# A helical minibinder against the toxin HicA

A proline stood out on a loop of the bacterial toxin HicA, offering its rigid, nonpolar ring to a 66-residue minibinder. Every shift in binding described here, like every structure, came from prediction and not from measurement.

The target sequence was: MSKQVKLLARMRASPQSVTYTELFNFCCDVFGDPRQNGTSHAVFKTPWPGDPRVNIQKSKGGKAKPYQVDQVLAAYDKLMKEADNG

The starting binder was: MSREERNEMIADNVMRLMRLGIRQNDPEFARIYARAGRKVLERRAPPGQIPEMRRLAERAERVAAQ

Predicted complex (target, then binder):
Amino acid sequence: MSKQVKLLARMRASPQSVTYTELFNFCCDVFGDPRQNGTSHAVFKTPWPGDPRVNIQKSKGGKAKPYQVDQVLAAYDKLMKEADNG
Amino acid sequence: MSREERNEMIADNVMRLMRLGIRQNDPEFARIYARAGRKVLERRAPPGQIPEMRRLAERAERVAAQ
Repeated sequence: MSKQVKLLARMRASPQSVTYTELFNFCCDVFGDPRQNGTSHAVFKTPWPGDPRVNIQKSKGGKAKPYQVDQVLAAYDKLMKEADNG
Repeated sequence: MSREERNEMIADNVMRLMRLGIRQNDPEFARIYARAGRKVLERRAPPGQIPEMRRLAERAERVAAQ
């Protein structure tokens, strides 16, 4: 089972367990280089205006913020839907 | 953002996903992303992206067939 399969499963089932680094790497793989990148914060472009946005922030213990993990999942799912619907 | 710019970005994102599925050598994800790539090719791929997108879809389909 690939890293991405395992990570997506964790994002869906246990968003609080996802590290900032894992989420950052996932966002780069899906959305490309961030348009803003700080030591504890990154912003990525999406092909749609508005929500869901892809903004991520480091939290306690090097974790991502759980609600941002959920937002990234929503953006990933929307991208797959946009590609399918056209 | 224009419709053309949106279509270009979606195609870029889908190509990234196809590259990811190929790189991880995961048949399930390679199939999912190749399907997305084929739908974009069918309907909205900007002309300049078509050759690379087709090449990636073919590669991802080969991974999916393993």

Binder helix 1 began beside that proline, the target's Pro47, and ran past target Val30 and Asp29. Helix 2 stretched from the target's N-terminal residues across its Tyr76 and Met80 to its C-terminus. Each variant changed the incumbent, the best binder so far, and only a variant that ranked better replaced it.

## Around the target's Asp29, Val30 and Met80

Changing Arg23 to Asn in helix 1 left the ranking about level. Arginine had formed a salt bridge with target Asp29, whereas the shorter, neutral asparagine found no lasting partner. The bridge apparently added little, as is common for charge pairs exposed to water.

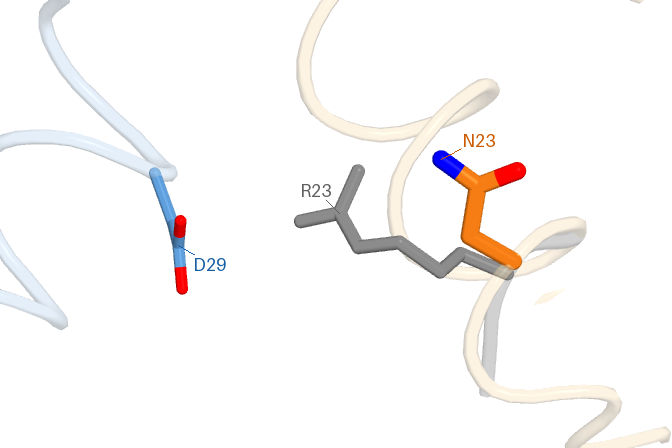
Binder Arg23 to Asn beside target Asp29, with the old side chain in gray, the new one in orange and the target in blue. The close-ups each come from a single predicted structure, whose polar contacts are dashed; the discussion ignores those that don't recur across predictions.

With Ile32 to Leu in helix 2, the design was predicted to bind worse. Isoleucine had only grazed target Met80 and leucine settled against it, but binder Asn13 lost its hydrogen bond to the backbone of target Val30. Moving the side chain's branch point may have improved local packing at the expense of the fit elsewhere.

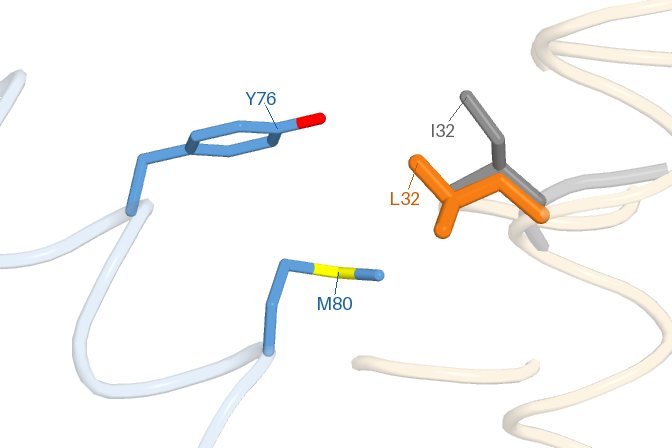
Binder Ile32 to Leu near target Tyr76 and Met80.

A variant combining Arg16 to Phe and Arg23 to Asn, both in helix 1, was far inferior by the score. Arg16 had lain against target Asp29 and Gly32, and Arg23 had paired with that aspartate; afterward, the binder could not be placed reliably. Since Asn23 alone had been tolerated, suspicion fell on the rigid aromatic ring at 16, or on removing both positive charges near an acidic residue.

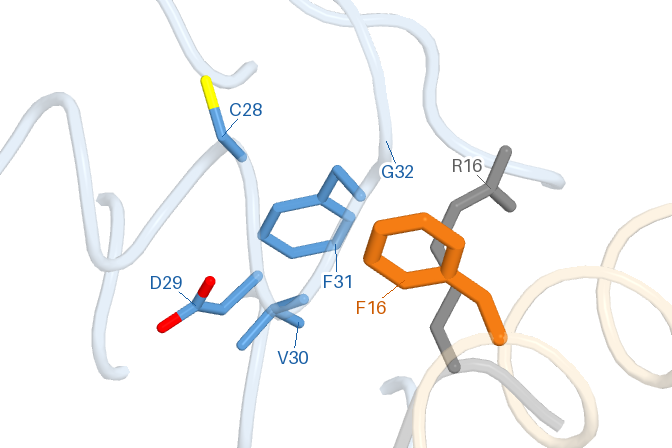
Binder Arg16 to Phe beside the target stretch from Cys28 to Gly32.

Asn13 to Ser, in the middle of helix 1, brought a predicted gain and gave a new incumbent. Like asparagine, serine hydrogen-bonded to the backbone of target Val30 and rested on target Leu79. Binder Ile10 now reached Leu79 too, while binder Arg23 lost its salt bridge and binder Phe29 left target Val5 and Leu8. A shorter side chain making the same bond plausibly let this part of the helix sit closer.

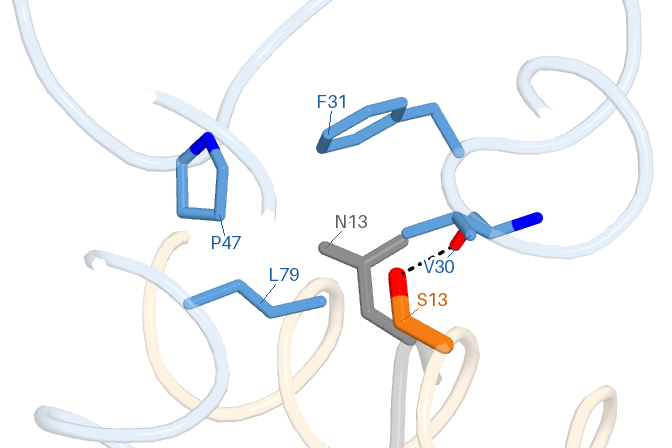
Binder Asn13 to Ser among target Val30, Phe31, Pro47 and Leu79.

Leu17 to Arg in helix 1, together with Arg44 to Lys in the loop after helix 2, ranked worse than the Ser13 incumbent. Arg17 pressed on target Asp29 and Val30, which leucine had only brushed, and Lys44 turned a faint contact with target Glu82 into a hydrogen bond to its backbone. Binder Arg16 gained a bond to the Asp29 backbone, but binder Ile10 came away from target Leu79. That loss, or a charge beside nonpolar Val30, may have outweighed the additions, although neither change was tested alone.

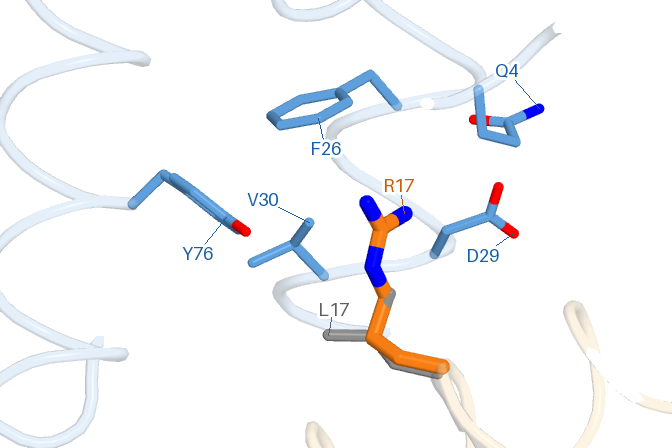
Binder Leu17 to Arg with target Gln4, Phe26, Asp29, Val30 and Tyr76.

## The target's termini and the flanks of the helices

Gln24 to Asp, at the end of helix 1, made no appreciable difference to the score. Glutamine had skimmed target Gln4, and aspartate kept no regular contact, so there was probably little to lose.

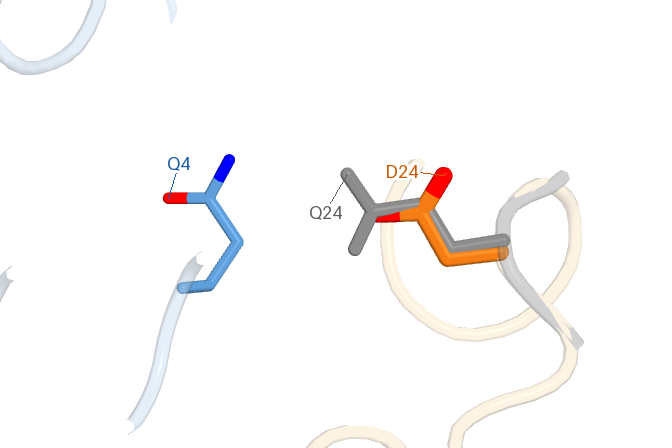
Binder Gln24 to Asp near target Gln4.

In helix 2, Arg35 to Asn ranked alongside the incumbent. The arginine's marginal contact with target Asp84 disappeared, suggesting that these opposite charges had gained little from being neighbours.

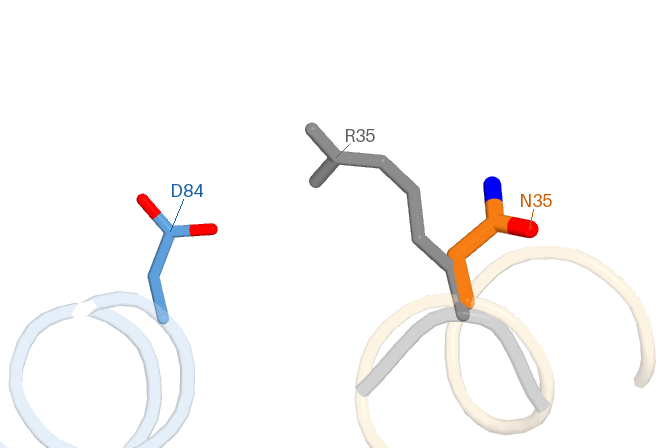
Binder Arg35 to Asn near target Asp84.

The variant carrying Ala11 to Ser was predicted to bind about as well as the incumbent. Neither residue at this helix 1 position engaged HicA consistently, so the added hydroxyl had no steady partner there.

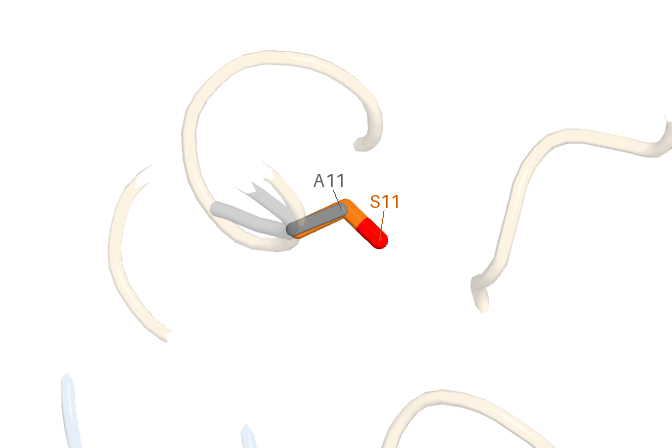
Binder Ala11 to Ser, with no target residue near enough to be drawn.

Arg44 to Met, in the loop after helix 2, was superior by the score and joined Ser13 in the incumbent. Where arginine had hardly reached target Glu82, methionine lay against the target's terminal Gly86. Binder Arg6 also gained a hydrogen bond to the Gly86 backbone, while binder Arg43 lost its packing with target Asn85. A flexible, uncharged side chain may have fitted better against glycine, which leaves its backbone open to close approach.

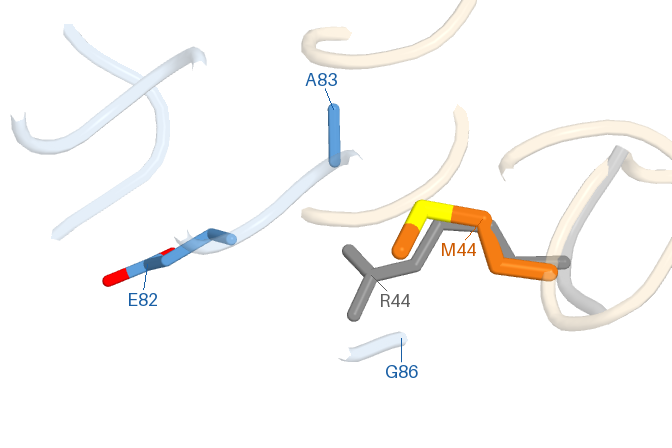
Binder Arg44 to Met with target Glu82, Ala83 and Gly86.

Early in helix 2, Glu28 to Val produced neither a predicted gain nor a loss. Glutamate had made glancing contact with target Met1, Ser2 and Val5, and valine retained only a light touch on Val5, presumably too light to profit from being nonpolar.

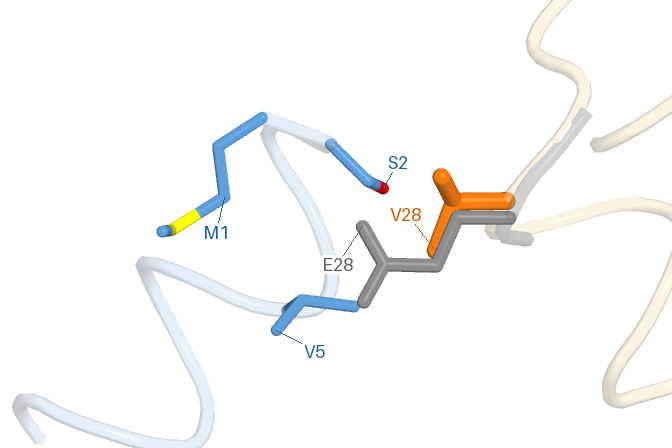
Binder Glu28 to Val near target Met1, Ser2 and Val5.

## The target-facing sides of the helices

Ser13 to Asp and Arg16 to Gln, made together in helix 1, caused a large predicted loss. In the incumbent, both residues had hydrogen-bonded to the backbone of target Val30, with Ser13 against target Leu79 and Arg16 against target Asp29 and Gly32. The variant had no trustworthy bound arrangement. Charged aspartate cannot donate a side-chain hydrogen bond to a carbonyl, and glutamine lacks arginine's charge and reach. Either could have been responsible.

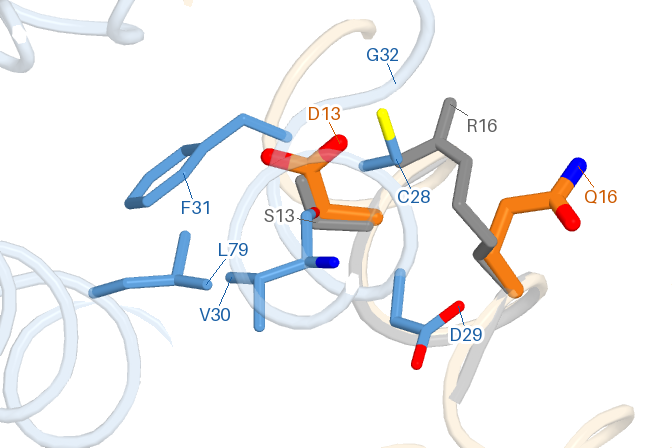
Binder Ser13 to Asp and Arg16 to Gln, laid onto the earlier design's pose, with target Cys28 through Gly32 and Leu79.

Phe29 to Val and Ala36 to Ile, paired in helix 2, ranked better, and both were carried forward. Valine only skimmed target Ser2 and Gln4, where phenylalanine had packed, while isoleucine added a faint contact with target Ala83 to alanine's equally faint one with Met80. Elsewhere, binder Leu17 settled onto target Val30, binder Glu28 hydrogen-bonded to the Ser2 backbone, and binder Tyr33 bonded to Gln4. Binder Arg6 lost its bond to target Gly86, and binder Asp26 left Ser2. Redistributing bulk along the helix may have seated other residues better, but neither change could be credited separately.

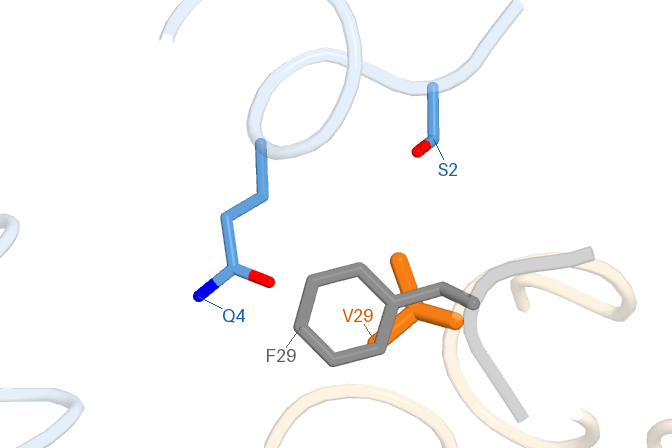
Binder Phe29 to Val beside target Ser2 and Gln4.

## The target's Asp84 to Gly86

Lys39 to Arg in helix 2 scored on a par with the incumbent and was not kept. Lysine had just reached target Ala83 and Asp84. Arginine packed against Asp84, formed a salt bridge with it and bonded to its backbone, but binder Arg43 lost its own bond to that backbone. One arginine may simply have taken over from another.

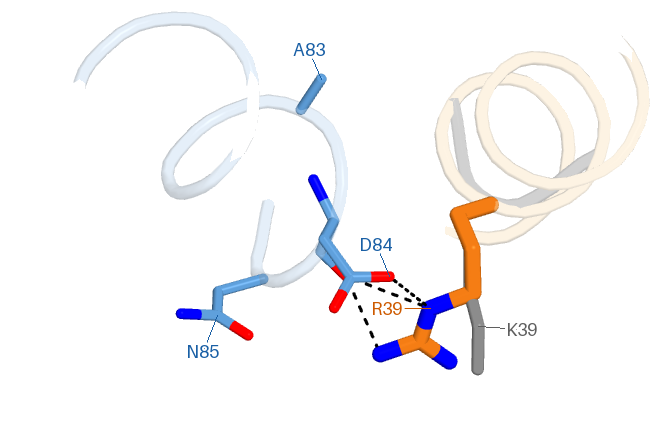
Binder Lys39 to Arg with target Ala83, Asp84 and Asn85.

At the end of helix 2, Arg43 to Leu left predicted binding essentially unchanged. Arginine had bonded to the backbone of target Asp84 and leaned on Gly86; leucine lay against target Asn85 and Gly86. Binder Arg3 and Arg6 gained bonds to the Gly86 backbone and binder Arg35 formed a salt bridge with Asp84, perhaps compensating.

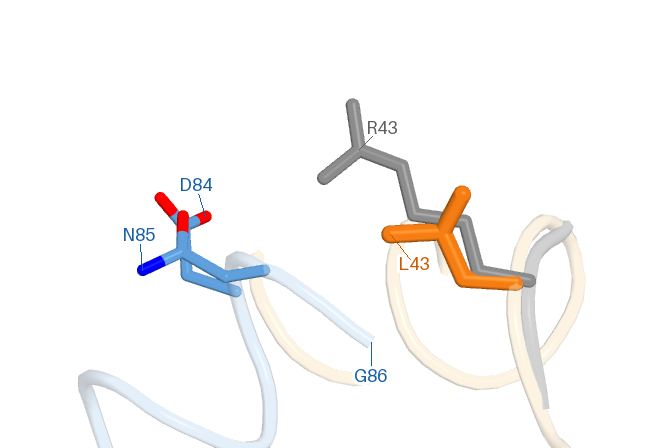
Binder Arg43 to Leu with target Asp84, Asn85 and Gly86.

Arg43 to Val ranked about even with the incumbent, so arginine stayed. Valine kept the contact with target Gly86 and gave up the bond to target Asp84, with nothing gained elsewhere. That bond therefore seemed dispensable, and leucine may have needed no compensation.

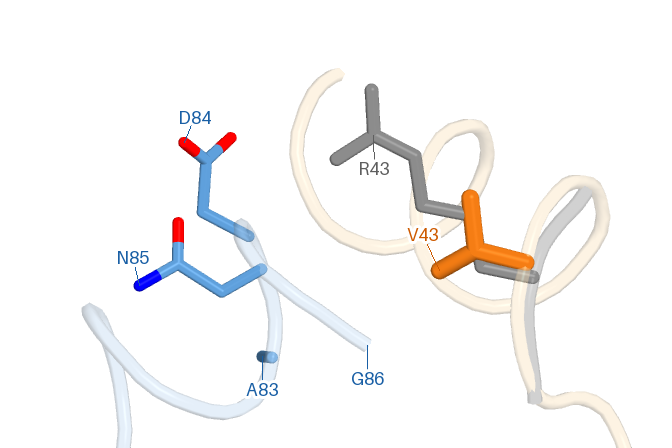
Binder Arg43 to Val beside target Ala83 through Gly86.

## Helix 1 opposite the target's Val30

With Leu17 to Asp, the binder was predicted to bind far worse. Leucine had rested against target Asp29 and Val30, and with aspartate no dependable complex emerged. A carboxylate here would probably be repelled by Asp29 and poorly hydrated beside Val30. The earlier variant containing Arg17 had also ranked worse, consistent with a preference for a nonpolar residue.

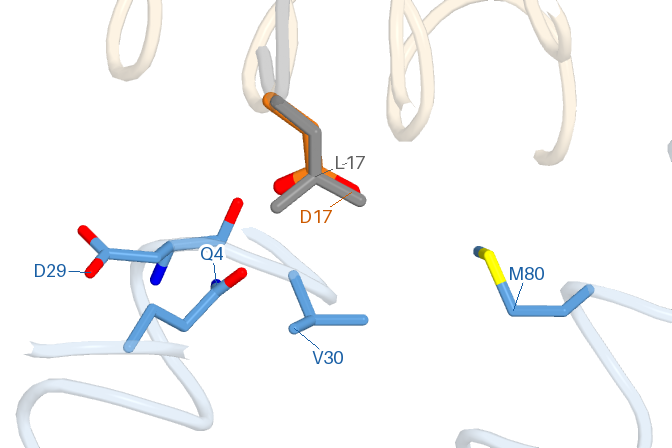
Binder Leu17 to Asp, laid onto the earlier design's pose, with target Gln4, Asp29, Val30 and Met80.

## The whole interface

The best design overall carried Asn13 to Ser, Phe29 to Val, Ala36 to Ile and Arg44 to Met. It ranked far better than the start, and its interface was predicted with confidence.

Its sequence was: MSREERNEMIADSVMRLMRLGIRQNDPEVARIYARIGRKVLERMAPPGQIPEMRRLAERAERVAAQ

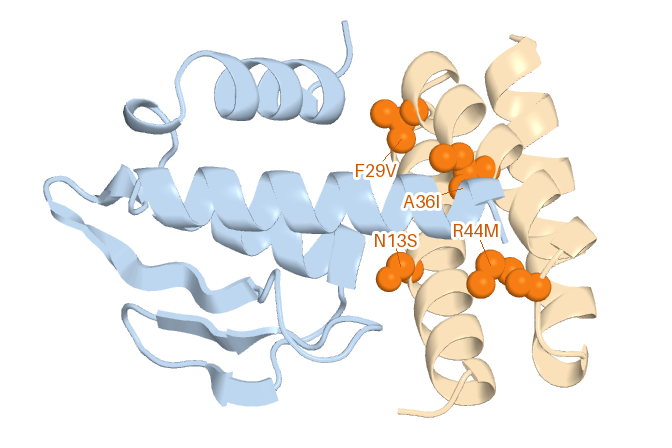
The final complex, with the target in pale blue, the binder in pale orange and the side chains that differ from the start as orange spheres.

The predictions favored a close fit of helix 1 around target Asp29 and Val30: a small hydrogen-bond donor at binder position 13, a long, positive arginine at 16 and a nonpolar leucine at 17. Binder Met9 and Ile10 covered target Pro47, binder Val40 met target Ala83, and binder Tyr33 bonded to target Gln4 and Tyr76 while lying on Met80. These positions were never varied, so their importance rested on modelled contacts alone. Methionine was favored at binder position 44, as was a smaller residue at 29 combined with a larger one at 36.

The predictions disfavored leucine at binder position 32 and aspartate at 17, along with the paired changes that removed Arg16, put aspartate at 13 or put arginine at 17. Adding or removing salt bridges at the rim made little difference, and extra contacts alone did not ensure better predicted binding.